Our target was an archaeal sulfurtransferase of the TusA family.

Target sequence: MPDRGEGFPRPTKTLDCIGLYCPEPVFRTREEISMVQVGQVLEVLADDPAFESDMRSWAKHSGHEVLSVEKVDGKFRFLIRRIM

Starting antibody Fv, numbered sequentially along each chain: VH: QVQLQQPGAELVKPGTSMKLSCKASGYTFTSHYMHWVKQRPGQGLEWIGMIYPEVGTAKYNENFKSKATLTVDKSSSTAYMQFSSLTSEDSAVYYCVRLYYDVLNLDVYFDYWGQGTTLTVSS VL: DIVLTQSPASLAVSLGQRATISCRASESVTSAGVSLLHWYQQKPGQPPKLLIFRGSILQSGIPVRFSGSGSRTDFTLTINPVEADDVATYYCHQARSSPTTFGSGTKLEIK

The predicted pose of the binder on its target:
Amino acid sequence: MPDRGEGFPRPTKTLDCIGLYCPEPVFRTREEISMVQVGQVLEVLADDPAFESDMRSWAKHSGHEVLSVEKVDGKFRFLIRRIM
Amino acid sequence: QVQLQQPGAELVKPGTSMKLSCKASGYTFTSHYMHWVKQRPGQGLEWIGMIYPEVGTAKYNENFKSKATLTVDKSSSTAYMQFSSLTSEDSAVYYCVRLYYDVLNLDVYFDYWGQGTTLTVSS
Amino acid sequence: DIVLTQSPASLAVSLGQRATISCRASESVTSAGVSLLHWYQQKPGQPPKLLIFRGSILQSGIPVRFSGSGSRTDFTLTINPVEADDVATYYCHQARSSPTTFGSGTKLEIK
Repeated sequence: MPDRGEGFPRPTKTLDCIGLYCPEPVFRTREEISMVQVGQVLEVLADDPAFESDMRSWAKHSGHEVLSVEKVDGKFRFLIRRIM
Repeated sequence: QVQLQQPGAELVKPGTSMKLSCKASGYTFTSHYMHWVKQRPGQGLEWIGMIYPEVGTAKYNENFKSKATLTVDKSSSTAYMQFSSLTSEDSAVYYCVRLYYDVLNLDVYFDYWGQGTTLTVSS
Repeated sequence: DIVLTQSPASLAVSLGQRATISCRASESVTSAGVSLLHWYQQKPGQPPKLLIFRGSILQSGIPVRFSGSGSRTDFTLTINPVEADDVATYYCHQARSSPTTFGSGTKLEIK
């Protein structure tokens, strides 16, 4: 795995979903990714227990690129690049 | 085949605490959020909160944070809602309800409901 | 909180006629073409039962005389033709935003 944060583009925008629960974190991510430019990176923060699995499934189907995932004390930090 | 079993009625005194149960069968208990909904007589439906049984993480409607605590027992596939200090305003039917969730389709709805427990808080 | 306003509060319809029930959301429950707005039927003494999900999709086992339409803030449940078995209260439900909320309900009666 590449090192967290080093060598990755800086996120253009951060979406804070801490305290929200399914489906709201993924739903908001799907809306927000359409608002950054293709090639840009969205940072998403969440603590919903289903979030990592939801995001990986959605990113795979949509074709967006998951650059990194960190999980510390039940909190996730996702970096995702818009591809289309 | 999916069933959520709740006691039909409970009668309790004001100021006490009470734990309502919801026993699940016919599906993998840990793979679905369990929600709880209140319905006062002749009134609509009010969401209380939800719990994810795999890890026991719960979220609450702000109006119920000081009133209710949600827990699960994974070994018996049972969800619980515990009330703090009951008042007559807590008299209602309480439903447990399973969330059907598919992240790809954004299917997020209540597909199976318990029969409800009628809670009466009376002096 | 998203407030769901149903109209009418009660409705009396002759057997064989059309019933139309409205649900209006205080803000959009639709994004990117997906409506997180659902309809439930509750008969006296029973729990609610899912009829329609995502605004317009009929749940398995529900008769085709039930249908749903609408988007964003304005949604409609249609029952056509109304049968005696349809005496119930109908609720809309949004799952777009926390807290999830329900409409005030519409009671359907046969006249």

Every structure and binding effect here came from computed models of the complex, and none was measured.

## Variant 1: heavy-chain 108

We began in CDR-H3 with heavy-chain Val108 to Phe, which was predicted to be harmless, though no help. Valine rested on target Pro23. The ring also reached Cys22, and light-chain Thr100 gained a backbone hydrogen bond to target Tyr21. Despite the added contact, the starting design remained the running best.

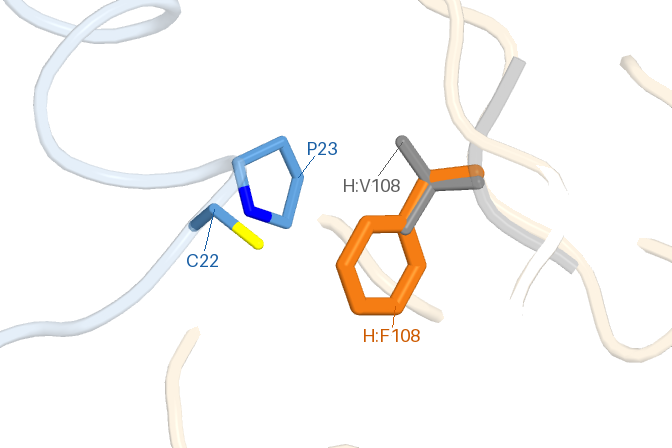
Heavy-chain Val108 to Phe, old side chain gray and new orange, with target Cys22 and Pro23 in blue. In every panel, a dashed line is a polar contact in that particular model; the description keeps to bonds found in a majority of the models.

## Variant 2: light-chain 32

Light-chain Ala32 to Leu was predicted to improve binding. This CDR-L1 alanine had no lasting contact, whereas leucine lay against target Arg30 and Glu31, probably covering the hydrocarbon stems of those charged side chains. This became the running best.

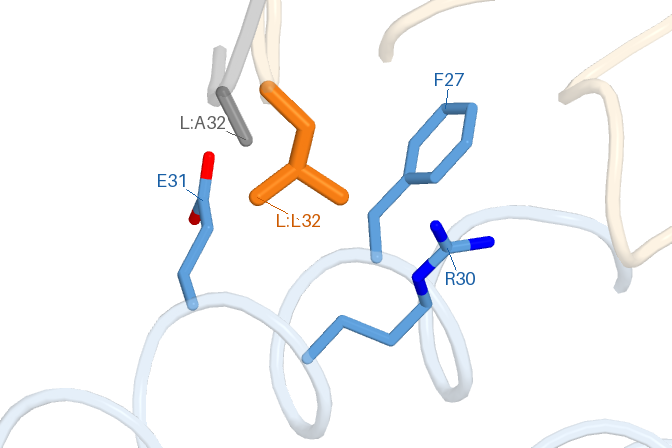
Light-chain Ala32 to Leu, beside target Phe27, Arg30 and Glu31.

## Variant 3: both CDR3 loops

Heavy-chain Tyr101 to Arg and Val108 to Asn, with light-chain Ser98 to Ala, left predicted binding about level. Arginine turned a hydrogen bond with target Asp54 into a salt bridge but let go of Cys22 and Pro23. Asparagine still touched Pro23, and alanine lost serine's side-chain bond to target Glu24. Gains and losses may have cancelled, and nothing was kept.

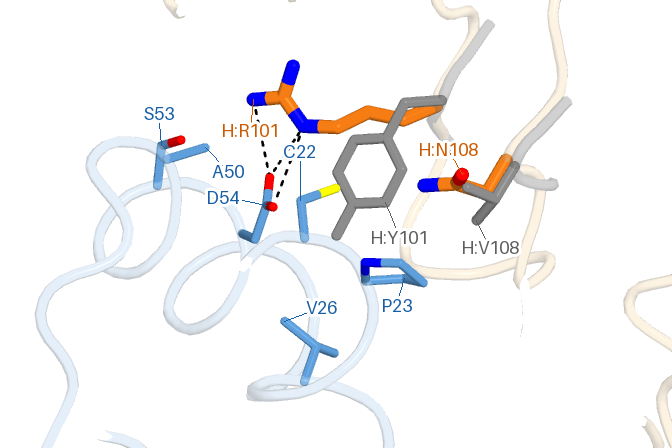
Heavy-chain Tyr101 to Arg and Val108 to Asn, near target Cys22, Pro23 and Asp54.

## Variant 4: CDR-H3, L1 and L3

Heavy-chain Leu104 to Tyr, with light-chain Ser31 to His and Ala95 to Gln, gave a poorer predicted binder. Tyrosine gained hydrogen bonds to target Arg30 and Ser57 but left Trp58, while glutamine only grazed the target. Target Glu31 lost its hydrogen bond from light-chain 31 and its salt bridge with light-chain Arg96, and heavy-chain Tyr101 lost its bond to target Asp54. Those losses perhaps outweighed the gains.

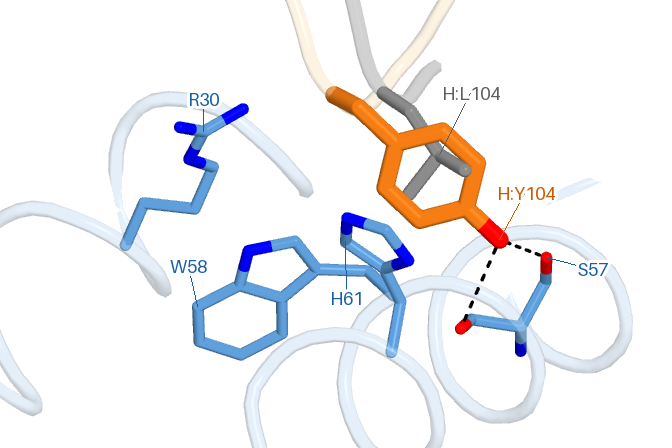
Heavy-chain Leu104 to Tyr, with target Arg30, Ser57, Trp58 and His61.

## Variant 5: heavy-chain 101

With heavy-chain Tyr101 to Asn, the antibody was predicted to bind more tightly. That may surprise you, because asparagine kept only target Cys22, giving up Pro23 and the Asp54 hydrogen bond. The benefit may have arisen elsewhere: heavy-chain Tyr52 now met target Ala50, and light-chain Ser31 and Ser98 met target Phe27 and Leu20, respectively. The swap joined the running best.

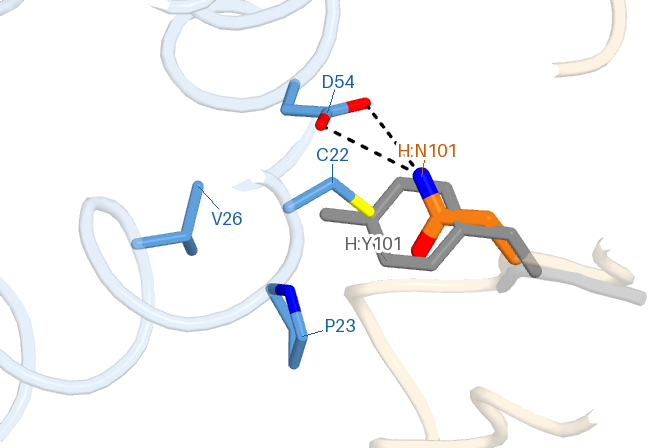
Heavy-chain Tyr101 to Asn, beside target Cys22, Pro23 and Asp54.

## Variant 6: heavy-chain 106

Heavy-chain Leu106 to Phe was expected neither to help nor to hurt. Both side chains lay against target Phe27 and Arg30. Even a new salt bridge from light-chain Arg96 to target Glu24 brought no clear advantage, so leucine stayed.

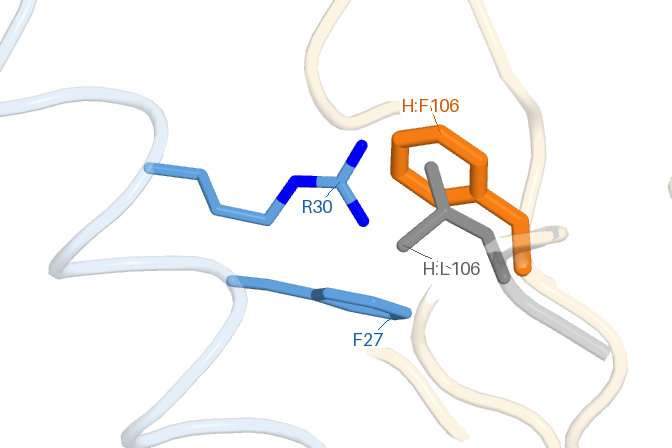
Heavy-chain Leu106 to Phe, with target Phe27 and Arg30.

## Variant 7: CDR-H2, H3 and L3

Next came heavy-chain Tyr52 to Ile and Leu104 to Phe, plus light-chain Ser97 to Gly, together predicted to be very harmful. Isoleucine lost target Pro49, and phenylalanine lost Trp58. Heavy-chain Tyr33 also came off target Asp48 and Pro49, and heavy-chain Met50 off target Tyr21. The hold on the target's loops apparently loosened, though we could not blame any single swap.

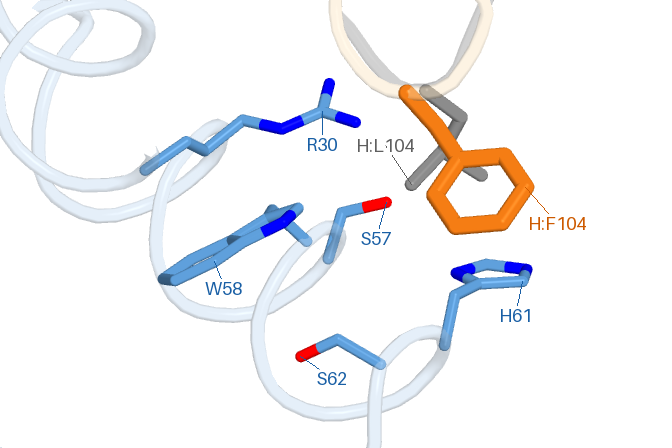
Heavy-chain Leu104 to Phe, near target Arg30, Trp58 and His61.

## Variant 8: heavy-chain 33

Heavy-chain Tyr33 to Trp was predicted to impair binding. Tryptophan still covered target Cys22 and Pro49, but lost Ala50 and the hydrogen bond to Asp48. Light-chain contacts with target Leu20 and Tyr21 slipped too. Tyrosine's hydroxyl likely suited the Asp48 carboxylate in a way the larger ring could not.

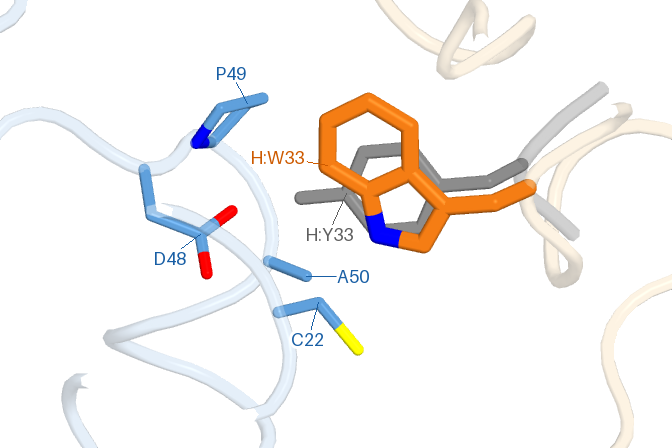
Heavy-chain Tyr33 to Trp, among target Cys22, Asp48, Pro49 and Ala50.

## Variant 9: heavy-chain 104

Heavy-chain Leu104 to Ile was predicted to be harmless. Isoleucine stayed on target His61 and exchanged contact with Trp58 for a backbone hydrogen bond to Arg30. It seemed an even trade, and the running best stood.

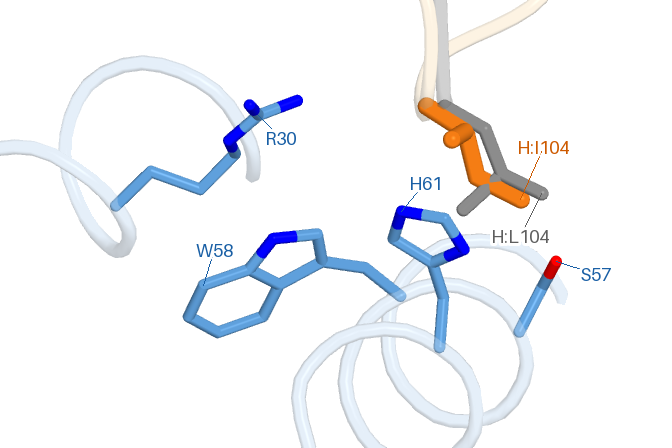
Heavy-chain Leu104 to Ile, with target Arg30, Trp58 and His61.

## Variant 10: CDR-H3 and L1

Heavy-chain Asn101 to Phe and Leu106 to Phe, with light-chain Ser31 to Phe, were together expected to hurt. The rings touched more of the target, but light-chain 31 no longer hydrogen-bonded to target Glu31, nor light-chain Ser98 to the backbone of target Tyr21. Extra packing seemingly failed to repay those polar losses.

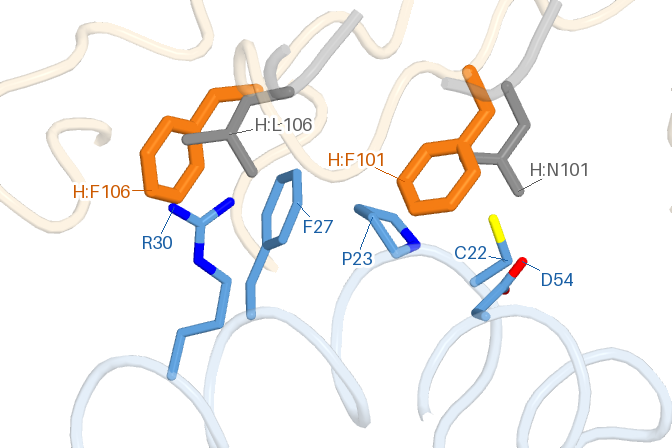
Heavy-chain Asn101 to Phe and Leu106 to Phe, near target Pro23, Phe27, Arg30 and Asp54.

## Variant 11: heavy-chain 104

Heavy-chain Leu104 to His made little predicted difference and was not kept. Histidine held target His61 without Trp58. Target Arg30 lost its backbone hydrogen bond from heavy-chain Val103 but gained others from light-chain Ser31 and Leu32, which may have compensated.

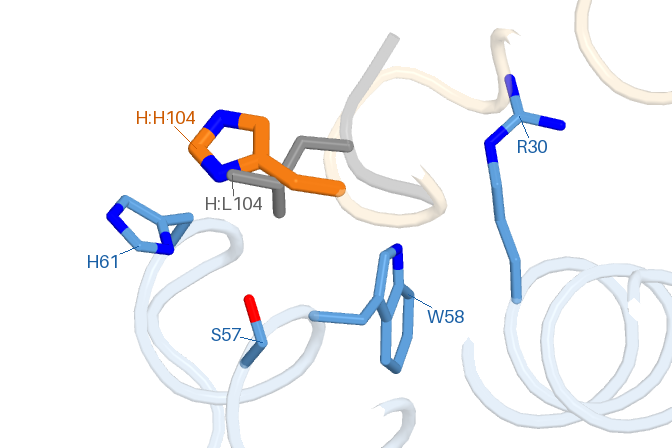
Heavy-chain Leu104 to His, beside target Arg30, Trp58 and His61.

## Variant 12: heavy-chain 106

Heavy-chain Leu106 to Met was predicted to bind about as tightly as the running best, which stayed. Methionine, flexible and similarly hydrophobic, covered target Phe27 and Arg30 as leucine had.

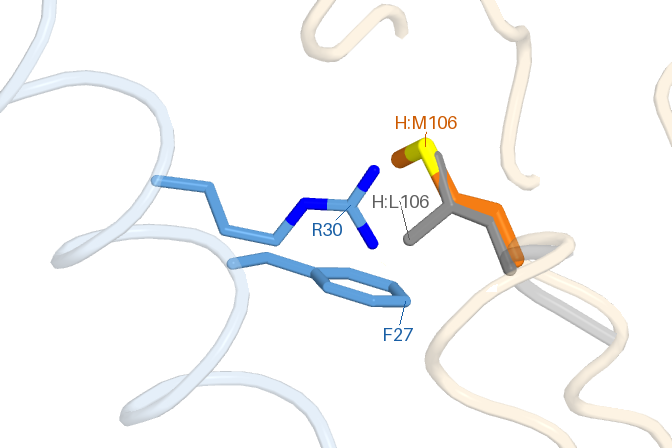
Heavy-chain Leu106 to Met, with target Phe27 and Arg30.

## Variant 13: light-chain 98

On its own, light-chain Ser98 to Ala was predicted to be harmful. The backbone bond to target Glu24 survived, but the side-chain hydrogen bonds to Glu24 and the Tyr21 backbone vanished, along with contact with Leu20. That small hydroxyl appeared to matter. In variant 3, the other swaps or the earlier background may have masked its loss.

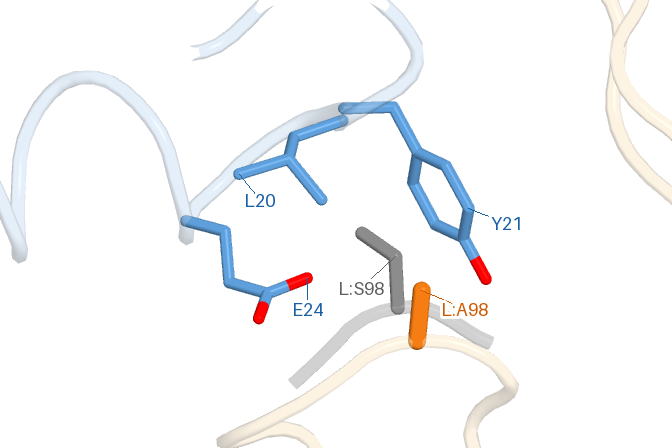
Light-chain Ser98 to Ala, beside target Leu20, Tyr21 and Glu24.

## Variant 14: both CDR3 loops

Heavy-chain Leu106 to Gln, with light-chain Pro99 to Met and Thr100 to Pro, was predicted to be harmless but was not carried forward. Glutamine still lay on target Phe27 and Arg30. The new proline, lacking an amide hydrogen, lost the backbone bond to target Tyr21, and heavy-chain Lys59 lost its salt bridge to target Asp47. The contacts did not explain why this cost so little.

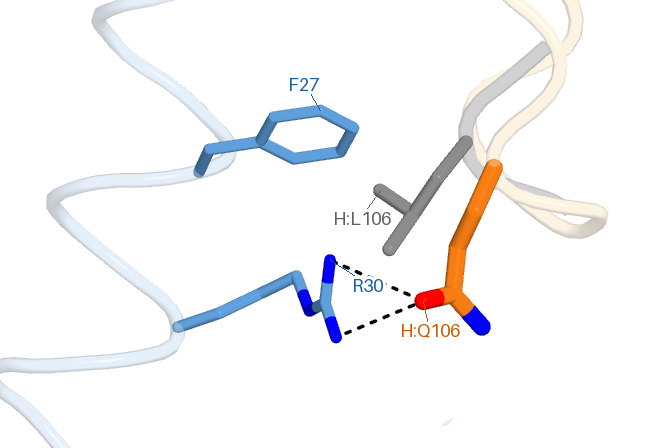
Heavy-chain Leu106 to Gln, near target Phe27 and Arg30.

## Variant 15: CDR-H1, H3 and L3

Carrying heavy-chain Tyr33 to His and Leu106 to Trp, plus light-chain Ser98 to Lys, the antibody was predicted to bind much more weakly. Histidine retained only target Cys22, losing the Asp48 bond, while tryptophan kept leucine's partners. Lysine reached the backbone of target Gly19 but gave up serine's side-chain bonds. Disturbing both hydroxyl sites plausibly compounded the damage.

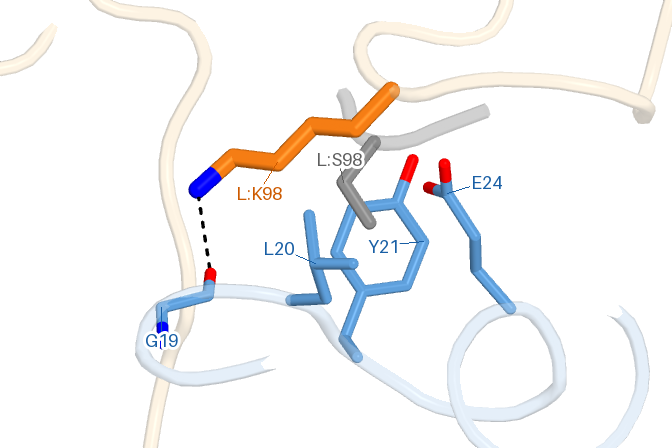
Light-chain Ser98 to Lys, with target Gly19, Leu20, Tyr21 and Glu24.

## Variant 16: CDR-H2, H3 and L3

Heavy-chain Val55 to Asp and Val108 to Leu, with light-chain Ser98 to Ala, made a far poorer predicted binder. Leucine kept target Pro23, but alanine again removed serine's side-chain bonds. Aspartate only brushed target Pro49, where valine had nestled, and its charge may have been unwelcome near Asp47 and Asp48.

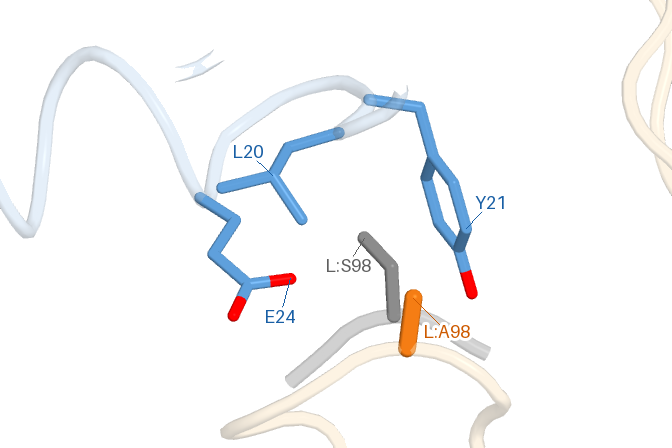
Light-chain Ser98 to Ala, near target Leu20, Tyr21 and Glu24.

## Variant 17: CDR-H3

Heavy-chain Asn101 to Phe, Leu104 to Ile and Leu106 to Phe were together predicted to be helpful, and entered the running best. Phe101 spanned target Cys22, Pro23 and Asp54. Ile104 kept target His61 and left Trp58, while Phe106 extended onto target Trp58 and Val26. The swaps at 104 and 106 had each been neutral alone, and both phenylalanines had appeared in variant 10, so the gain may have depended on the combination.

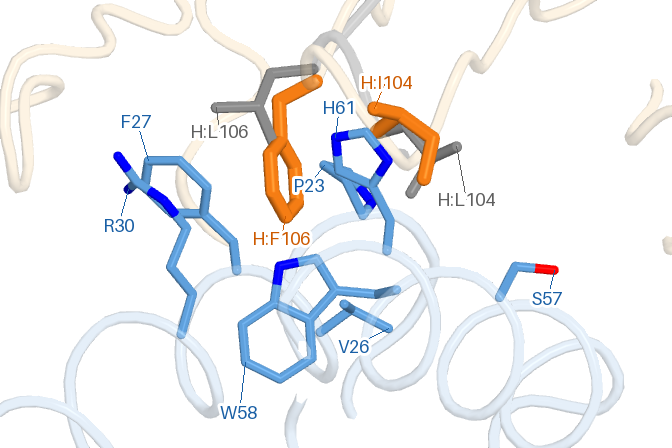
Heavy-chain Leu106 to Phe and Leu104 to Ile, among target Val26, Phe27, Arg30, Trp58 and His61.

## What the predictions favored

Variant 17 was the overall best, a far better predicted binder than the start. It carried light-chain Ala32 to Leu and heavy-chain Tyr101 to Phe, Leu104 to Ile and Leu106 to Phe.

Final sequence: VH: QVQLQQPGAELVKPGTSMKLSCKASGYTFTSHYMHWVKQRPGQGLEWIGMIYPEVGTAKYNENFKSKATLTVDKSSSTAYMQFSSLTSEDSAVYYCVRLYFDVINFDVYFDYWGQGTTLTVSS VL: DIVLTQSPASLAVSLGQRATISCRASESVTSLGVSLLHWYQQKPGQPPKLLIFRGSILQSGIPVRFSGSGSRTDFTLTINPVEADDVATYYCHQARSSPTTFGSGTKLEIK

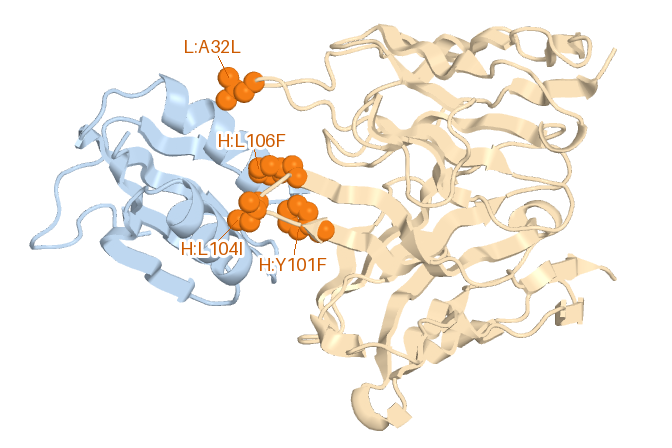
The whole final complex, target pale blue and binder pale orange, with side chains that differ from the start as orange spheres.

So what did this target want? Along its helices, the predictions favored hydrophobic packing: leucine at light-chain 32 against target Arg30, and, as a set, heavy-chain Phe101, Ile104 and Phe106 across target Pro23, Val26, Phe27, Trp58 and His61. Heavy-chain 101 needed no hydrogen bond to target Asp54, and single swaps at heavy-chain 104, 106 and 108 changed little.

Around that packing, they favored well-placed hydroxyls facing the target's acids: heavy-chain Tyr33 at Asp48, light-chain Ser98 at Glu24 and, less certainly, light-chain Ser31 at Glu31. Combined swaps also suggested keeping heavy-chain Tyr52 and the nonpolar Val55 on target Pro49. The things to avoid, as modelled, were uncovering that proline, deleting those hydroxyls, or trading their hydrogen bonds for bulk.